# Mutating a minibinder against arylamine N-acetyltransferase

An isoleucine sits on a helix of arylamine N-acetyltransferase from Staphylococcaceae, a hydrophobic side chain in a surface otherwise rich in charge. This enzyme was the target of an 88-residue minibinder, modelled with its second and third helices across that surface.

Target sequence: MIKEMDRFLGNPSGGLDEYISSYMKRVPFENIDVQNEVPISLALEDIFDKIIICGRGGFCYEMNTLFRQYLNAKGYNAYNVSATVKHPDGWTREGSHMSTLVKSDDLYVADVGFGDLPLKAMPIRPVEEAVVIDDVNGRYRAVETDSGFEVQKDGGEGFETLYRGGFTPREIEDFQDNLEYNQHHPDSIFVRKLIVTQPKSDGRVSMSESSLTITKHGEKEKFEVNRHNYGKFLNDHFNLNVEVKRLEK

Starting binder: QLTKKEKFKRFFFFFKRLLRIFADENDGDENSRSFRFFLKNFKKFYKRLMGDDDDDDYESYMFRFFRYFFKYFGFKNPRDFFDFFLKR

This is the structural model for those sequences.
């Protein structure tokens, strides 16, 4: 397992930041199995087969479970925690996200499954000692709160919360109810929309059922998605080779 | 007489032909497109494995790929297919 992960990731050796960037640059966030009504397994062996052997991306739960295992095998004290995403209209379901923390000289957020995070680890600090991570996609930080931590992004008028998290180590079974919701419930955004997104060295690329958005150094270019071009977009921008049944109608 | 690499190369070309036959028999069907996508993924995986001459997990990774492939399409007994081919 670990030898094939090393090979897939380009044999990274430069520490935590390199493991994060190597993973995020090769493994896109995608909900194609949900869109195709293919069941999602949280068994580590099934995640490995999907992502590493067969070249797919996945959900936050899949991506962070696999990454935590990889970091543990590399000698890091890594563990998964529950988190709750904030949208402009308020907090989503409790436990709607899984994050990865690494305990070393600091406590770091090493989250590879959220989609909109920097390619580096973020030390969790009191807000008065916060470390701002400058990334091509924005400015980010992780801060302590009374009940846990928050991951935040600069929105131009100050830092805004992307999600809040706890420090309690969580097991994959703790996420099963939210996975069921995000696979089947008509109110889940993952049931309603195709979402494929990946950070790039110069920005990011994101695709829905209707559009592909390429962001380079803050400048956006948008393209229509249809049944004739989506396969090429998935291959060229995400290195994905998979049918999207919704788009073949 | 044949190295692991040569046995795998012969299996790759056999399986590649098998996927093309399946794709042609289902032409115009959504499964035909899925077979072509899996062939692309199989070729990428093959290139990664061929870069490591001393990988003791070679057969295990091949089995895992075909297990995922057969599970995705609902084929039964991918282990039996893999074992039959490798013993030849």
């Amino acid at each position: 397992m670990i030898k094939e992960m090393d090979r897939f990731l380009g044999n990274p050796s430069g520490g935590l930041d390199e493991y994060i960037s190597s993973y995020m640059k090769r493994v896109p966030f995608e909900n194609i199995d949900v869109q195709n009504e293919v069941p999602i397994s949280l068994a580590l062996e099934d995640i490995f087969d999907k992502i590493i052997i067969c070249g797919r991306g996945g959900f936050c739960y899949e991506m962070n479970t696999l990454f935590r295992q990889y970091l543990n095998a590399k000698g890091y004290n890594a563990y998964n925690v529950s988190a709750t995403v904030k949208h402009p209209d308020g907090w989503t379901r409790e436990g709607s996200h899984m994050s990865t923390l690494v305990k070393s000289d600091d406590l770091y957020v090493a989250d590879v499954g959220f989609g909109d995070l920097p390619l580096k680890a973020m030390p969790i600090r009191p807000v008065e000692e916060a470390v701002v991570i400058d990334d091509v996609n924005g400015r980010y930080r992780a801060v302590e709160t009374d009940s846990g931590f928050e991951v935040q992004k600069d929105g131009g008028e100050g830092f805004e919360t992307l999600y809040r998290g706890g420090f309690t180590p969580r097991e994959i079974e703790d996420f099963q109810d939210n996975l069921e919701y995000n696979q089947h419930h008509p109110d889940s955004i993952f049931v309603r929309k195709l979402i494929v997104t990946q950070p790039k060295s110069d920005g990011r690329v994101s695709m829905s059922e209707s559009s592909l958005t390429i962001t380079k150094h803050g400048e956006k270019e948008k393209f229509e998605v249809n049944r004739h071009n989506y396969g090429k977009f998935l291959n060229d921008h995400f290195n994905l080779n998979v049918e999207v049944k919704r788009l073949e109608k | 007489q044949l190295t692991k690499k040569e046995k795998f190369k012969r299996f790759f070309f056999f399986f590649k032909r098998l996927l093309r036959i399946f794709a042609d028999e289902n032409d115009g069907d959504e499964n035909s497109r899925s077979f072509r996508f899996f062939l692309k993924n199989f070729k990428k995986f093959y290139k990664r494995l061929m870069g490591d001459d001393d990988d003791d997990d070679y057969e295990s990774y091949m089995f895992r790929f075909f297990r995922y492939f057969f599970k995705y399409f609902g084929f039964k007994n991918p282990r039996d297919f893999f074992d039959f081919f490798l013993k030849r």

No experiment stands behind these structures or outcomes; all were computed. Each mutant was built from, and compared with, the best design up to that point, called the parent sequence. Mutations always refer to the binder.

## Phe81Leu

With Phe81Leu, the binder's engagement with the target was predicted to be impaired. Phe81, in helix 4, had no consistent contact with the target, so the interface did not explain why the mutant could not be placed reliably. The larger ring may have supported the binder's own fold.

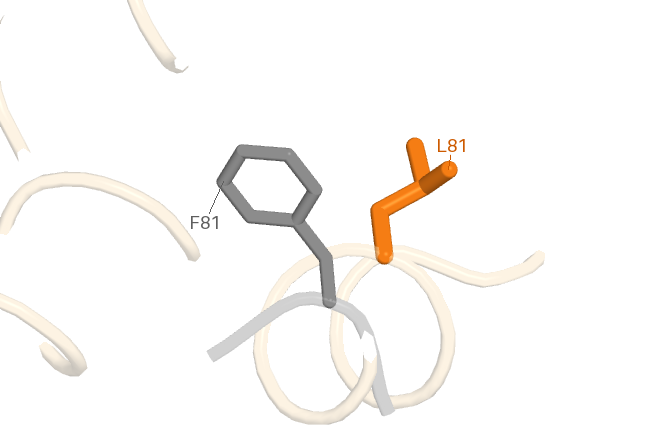
Phe81Leu, with the old side chain gray and the new one orange; target residues, blue in the close-ups, are too distant to appear here. Only one of the repeated predictions is pictured each time, with dashes for its possible hydrogen bonds; the discussion ignores those that don't recur across predictions.

## Arg33Gln/Phe45Tyr

For predicted binding, Arg33Gln/Phe45Tyr was detrimental, and the binding mode became uncertain. In helix 2, Arg33 had formed salt bridges with target Glu243 and Glu248, while Phe45 lay against target Ile53. Either losing the charge or bringing a hydroxyl to a hydrophobic contact could have been responsible.

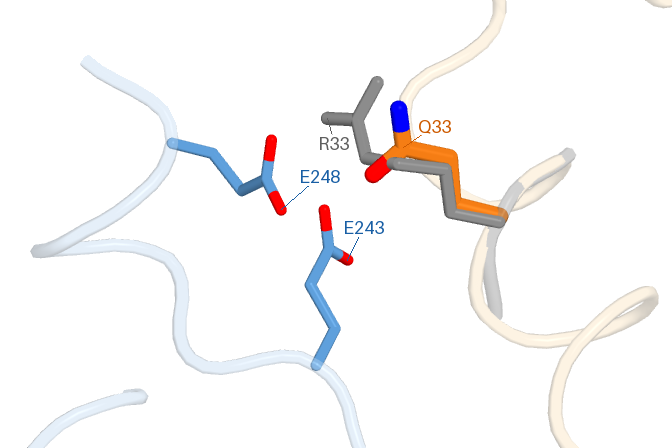
Arg33Gln overlaid on the parent's pose, with target Glu243 and Glu248.

## Leu49Thr/Lys71Phe

The computed affinity of Leu49Thr/Lys71Phe trailed far behind that of the parent sequence, with no dependable placement. Leu49 in helix 2 had only grazed target Glu4 and Arg7. Lys71 in helix 3 had paired with target Asp46, a salt bridge phenylalanine cannot make, although threonine might also have weakened helix 2.

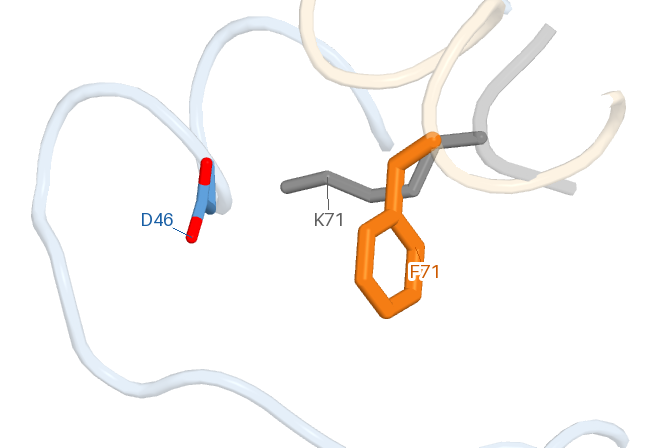
Lys71Phe overlaid on the parent's pose, with target Asp46.

## Asp52Tyr/Asp57Glu

The Asp52Tyr/Asp57Glu change increased predicted affinity, and this mutant became the parent sequence. Both positions lie in the loop between helices 2 and 3. Tyr52 gave up the aspartate's salt bridge to target Arg7 but still rested against it, as aromatic rings often do with arginine. Glu57 came near the like-charged target Glu4, where Asp57 had made no lasting contact.

Elsewhere, the binder shed other like-charge encounters and Arg48's salt bridge to target Glu4, while Lys44 gained a hydrogen bond to target Asn235 and Arg64 reached target Ile53. Neither mutation could be credited alone.

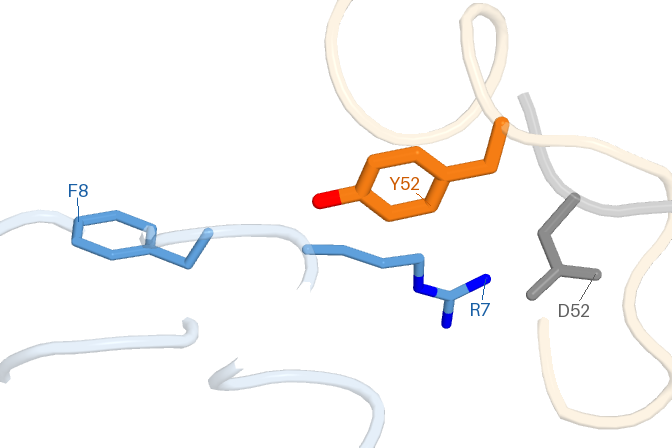
Asp52Tyr beside target Arg7 and Phe8.

## Tyr68His

As for Tyr68His, the mutant was expected to bind more loosely, and its position was unresolved. Tyr68 in helix 3 had covered target Asp49, Lys50 and Cys54 and hydrogen-bonded to target Arg56. The shorter, more polar histidine probably could not do both jobs.

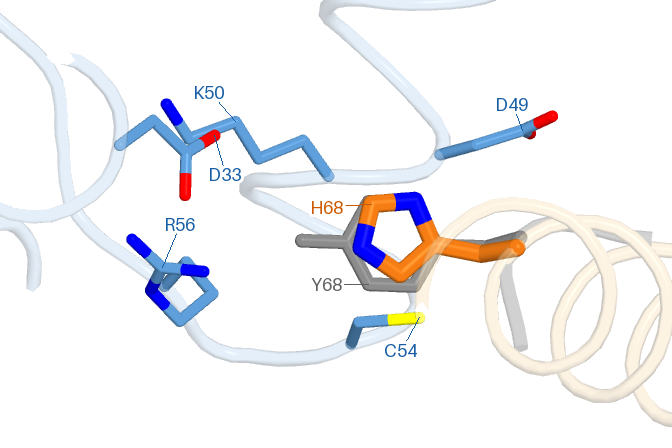
Tyr68His among target Asp33, Asp49, Lys50, Cys54 and Arg56.

## Tyr61Asn

In the predictions, Tyr61Asn appeared to compromise binding severely, leaving no credible arrangement of the complex. Tyr61 in helix 3 had both leaned on target Glu4 and hydrogen-bonded to it. Asparagine can form hydrogen bonds too, but likely lacked the reach and surface area.

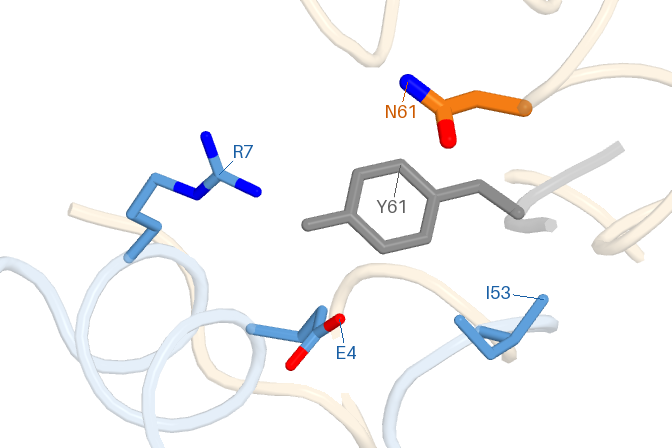
Tyr61Asn overlaid on the parent's pose, with target Glu4, Arg7 and Ile53.

## Asn41Gln

Once the binder took on Asn41Gln, its modelled engagement was enhanced, and the mutation was carried forward. Asn41 in helix 2 had touched target Asn241 and hydrogen-bonded to its backbone. Gln41 still touched and hydrogen-bonded to that residue, and also bonded to the backbone of target Cys54. One extra methylene apparently let the amide link two separate stretches of the target.

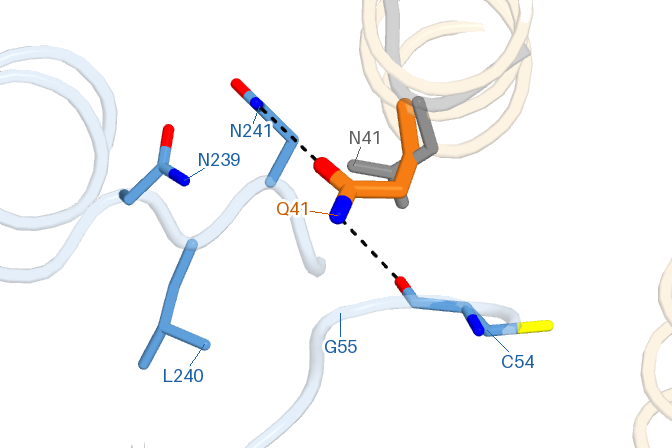
Asn41Gln with target Cys54, Gly55, Asn239, Leu240 and Asn241.

## Tyr52Asp/Phe65Leu

Tyr52Asp/Phe65Leu was strongly detrimental to computed binding, and the mutant found no well-defined position. It removed the loop tyrosine from target Arg7 and shrank Phe65 in helix 3, which had covered target Ile53 and Cys54. The starting design had formed an interface with Asp52, which cast suspicion on Leu65 without isolating it.

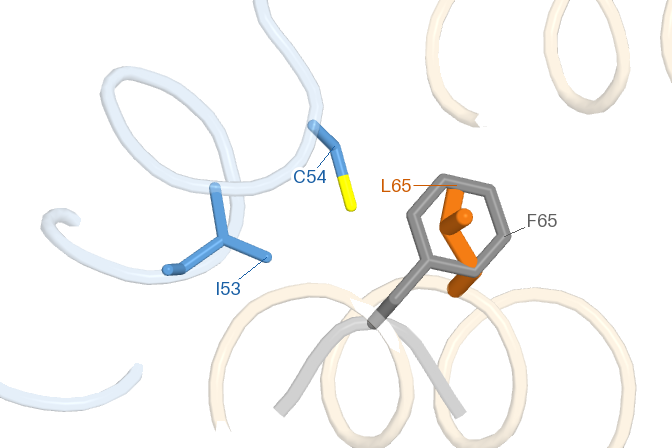
Phe65Leu overlaid on the parent's pose, with target Ile53 and Cys54.

## Tyr61Asn

The affinity predicted for Tyr61Asn, now alongside Gln41, fell far short of the parent's. Here Tyr61 had contacted target Glu4, Arg7 and Ile53, with a hydrogen bond to Arg7. The complex again became uncertain, suggesting that the ring's bulk mattered whichever partner its hydroxyl took.

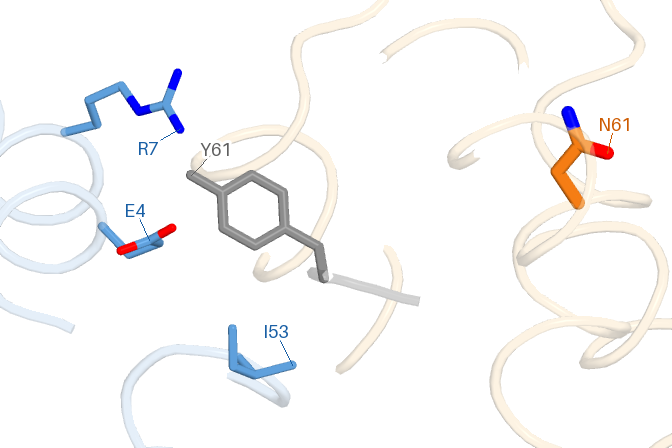
Tyr61Asn superimposed on the parent's pose, near target Glu4, Arg7 and Ile53.

## Arg64Asp/Phe65Met

Within helix 3, Arg64Asp/Phe65Met sharply decreased predicted affinity and left the docking in doubt. Arg64 had formed salt bridges with target Glu45 and Asp49 while lying along target Phe48 and Ile53. Aspartate would face those acids with their own charge, and flexible methionine may have covered target Ile53 and Cys54 less well than a ring.

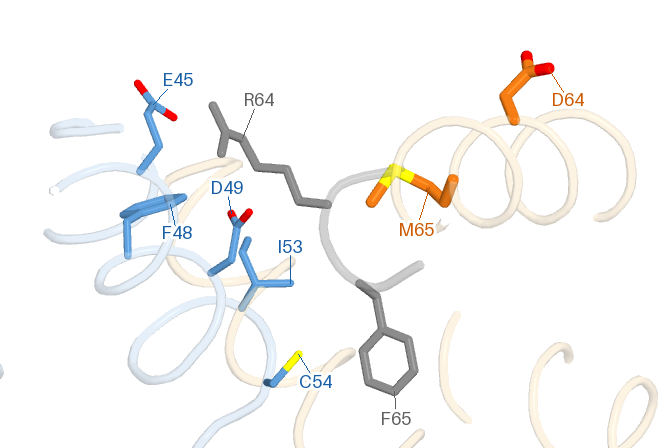
Arg64Asp/Phe65Met overlaid on the parent's pose, with target Glu45, Phe48, Asp49, Ile53 and Cys54.

## Asp54Leu/Tyr68Asp

The Asp54Leu/Tyr68Asp mutant was expected to bind far more loosely, and no trustworthy complex emerged. Leucine could not maintain the salt bridge from the loop's Asp54 to target Lys3. Asp68 replaced the tyrosine's broad contact and bond to target Arg56 with a short acid near target Asp49. Both changes plausibly contributed.

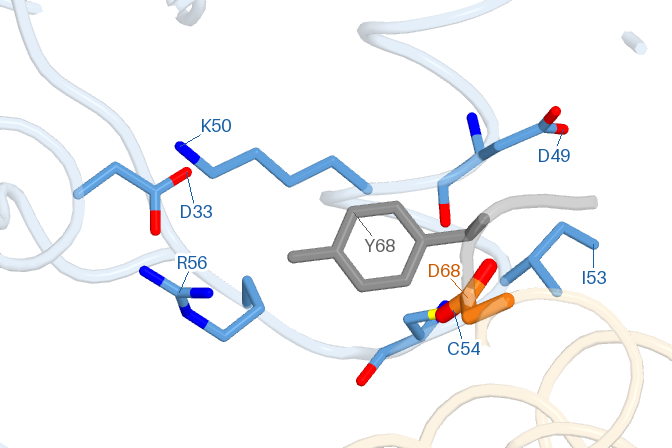
Tyr68Asp overlaid on the parent's pose, with target Asp33, Asp49, Lys50, Ile53, Cys54 and Arg56.

## Arg33Ile/Arg67Leu

According to the calculations, Arg33Ile/Arg67Leu compromised binding badly, and the binder's location was unclear. Arg33 had paired with target Glu243 and Glu248, despite the nearby target Arg227, and Arg67 in helix 3 with target Glu45 and Asp49. Hydrophobic replacements presumably left both acidic patches short of partners.

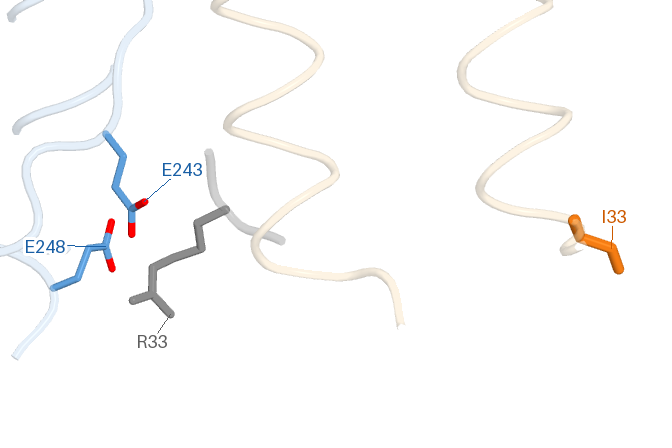
Arg33Ile overlaid on the parent's pose, with target Glu243 and Glu248.

## Phe37Asn

With Phe37Asn, engagement was predicted to be greatly impaired. Phe37 in helix 2 had nestled against target Tyr230, Gly231, Asn241, Val242 and Glu243. A small polar amide probably could not fill that space, and the mutant had no convincing fit.

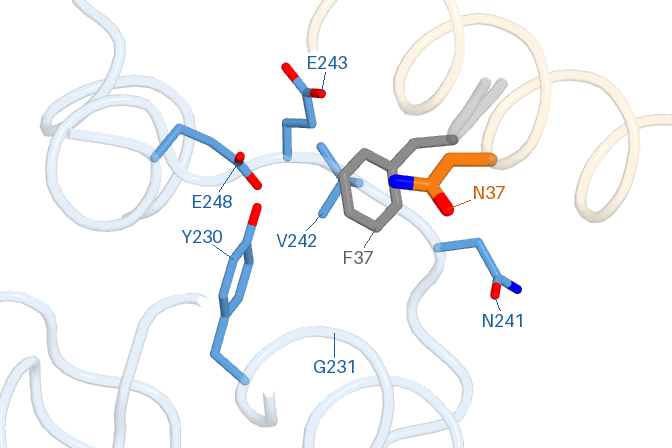
Phe37Asn with target Tyr230, Gly231, Asn241, Val242, Glu243 and Glu248.

## Lys71Arg

For modelled binding, Lys71Arg was beneficial, and it entered the parent sequence. Arg71 kept the lysine's salt bridge to target Asp46, and also lay against that residue and hydrogen-bonded to its backbone. The broad guanidinium group likely allowed this fuller grip. Binder Arg67 gained a salt bridge to the same aspartate, while Tyr61 lost touch with target Ile53.

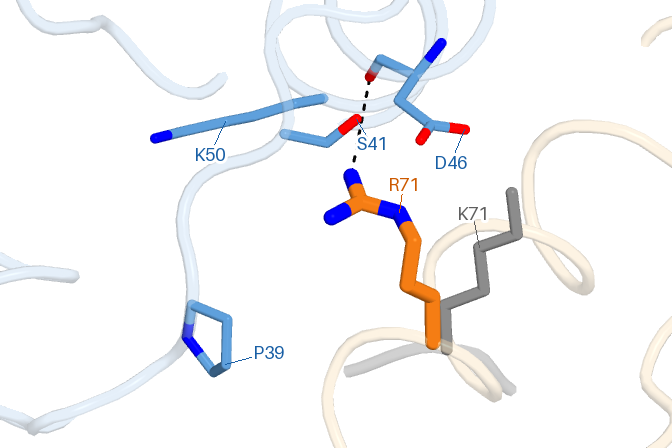
Lys71Arg with target Pro39, Ser41, Asp46 and Lys50.

## Arg33Lys/Asp56Ile

The computed affinity of Arg33Lys/Asp56Ile exceeded that of the parent sequence, and both mutations were kept. Lys33 retained the salt bridge to target Glu248, though it merely touched target Glu243. In the loop, Ile56 settled against target Arg7, where Asp56 had had no regular partner. Binder Tyr61 regained target Ile53, while Arg48 and Tyr52 lost their contacts with target Glu4. The new packing may have helped, but the mutations were not tested separately.

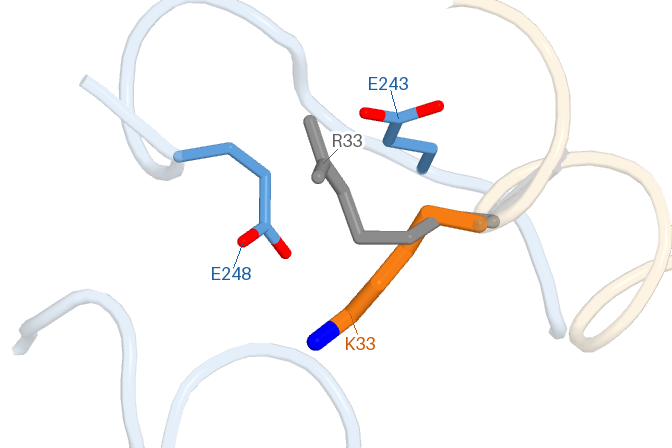
Arg33Lys beside target Glu243 and Glu248.

## Phe65Leu/Arg67His

The Phe65Leu/Arg67His change steeply decreased expected affinity, and the mutant could not be positioned with certainty. Leucine offered less surface to target Ile53 and Cys54. Histidine, short and mostly uncharged, was unlikely to replace Arg67's salt bridges with target Asp46 and Asp49. Their shares of the loss could not be separated.

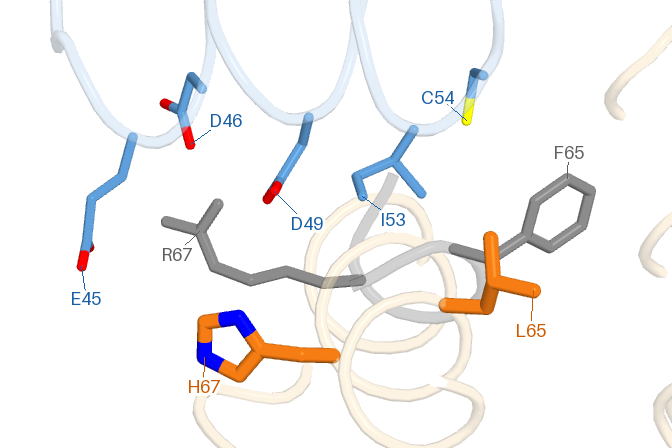
Phe65Leu/Arg67His with target Glu45, Asp46, Asp49, Ile53 and Cys54.

## Tyr68His

In this later background, Tyr68His was predicted to bind much more loosely than the parent sequence, again without a clear binding mode. Tyr68 had still spanned target Asp49, Lys50 and Cys54 and bonded to target Arg56. The intervening mutations evidently had not made it dispensable.

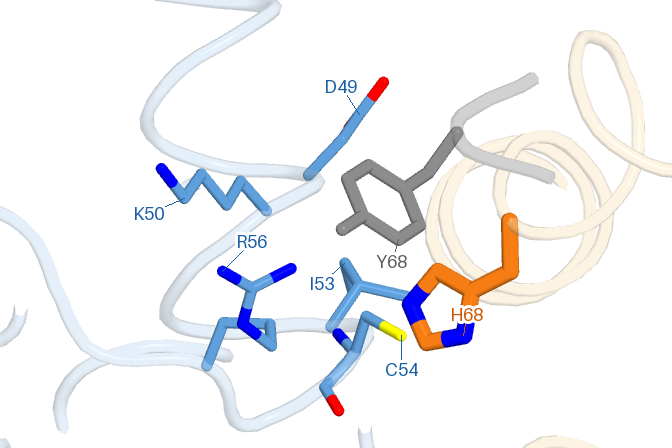
Tyr68His overlaid on the parent's pose, with target Asp49, Lys50, Ile53, Cys54 and Arg56.

## Phe66Met

By prediction, Phe66Met appeared to be about neutral, and it was not adopted. Neither side chain at this helix 3 position engaged the target consistently, which may explain the tolerance. A salt bridge between binder Asp54 and target Arg7 disappeared without evident cost.

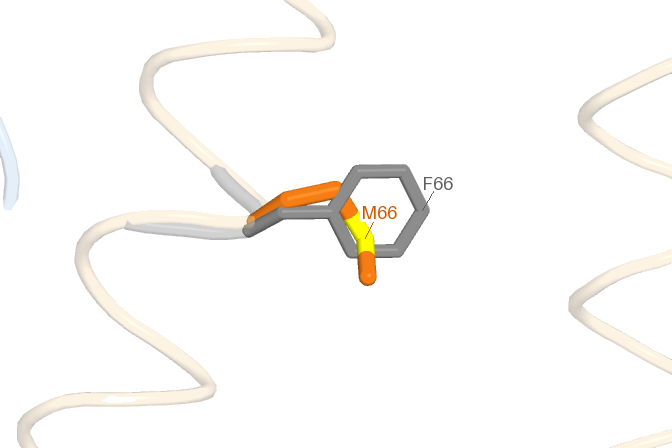
Phe66Met, with no target residue near enough to be drawn.

## What the predictions favor at this site

The best design carried Arg33Lys/Asn41Gln/Asp52Tyr/Asp56Ile/Asp57Glu/Lys71Arg. It was predicted to bind far better than the starting binder, with a confidently modelled interface.

Final binder: QLTKKEKFKRFFFFFKRLLRIFADENDGDENSKSFRFFLKQFKKFYKRLMGYDDDIEYESYMFRFFRYFFRYFGFKNPRDFFDFFLKR

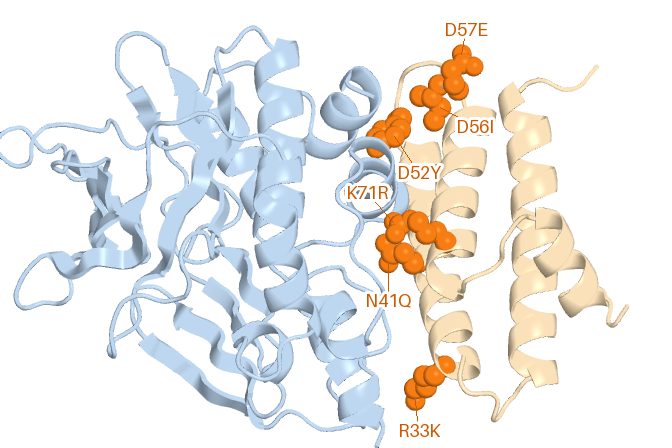
The final complex, with the target pale blue, the binder pale orange and the side chains that differ from the start as orange spheres.

The predictions favor large aromatic side chains at the heart of the interface: Phe37 against target Tyr230 and Val242, Tyr61 between target Glu4, Arg7 and Ile53, and Tyr68 reaching from target Asp49 to Arg56. Phe45 and Phe65 also seem worth keeping over target Ile53, although they were changed only alongside other residues.

Around these rings, the models favor positive charge facing the target's acids: Arg64 and Arg67 toward the Glu45, Asp46 and Asp49 patch, arginine rather than lysine at 71, and a basic residue at 33 near target Glu248. Glutamine suits position 41, where it links target Cys54 and Asn241. In the loop, Tyr52 and Ile56 against target Arg7 each arrived in a favorable pair of mutations.

The predictions argue against shrinking the contacting rings or putting neutral or acidic residues opposite the acidic patches. Positions away from the target also need care, since methionine was tolerated at 66 but leucine at 81 lowered predicted binding.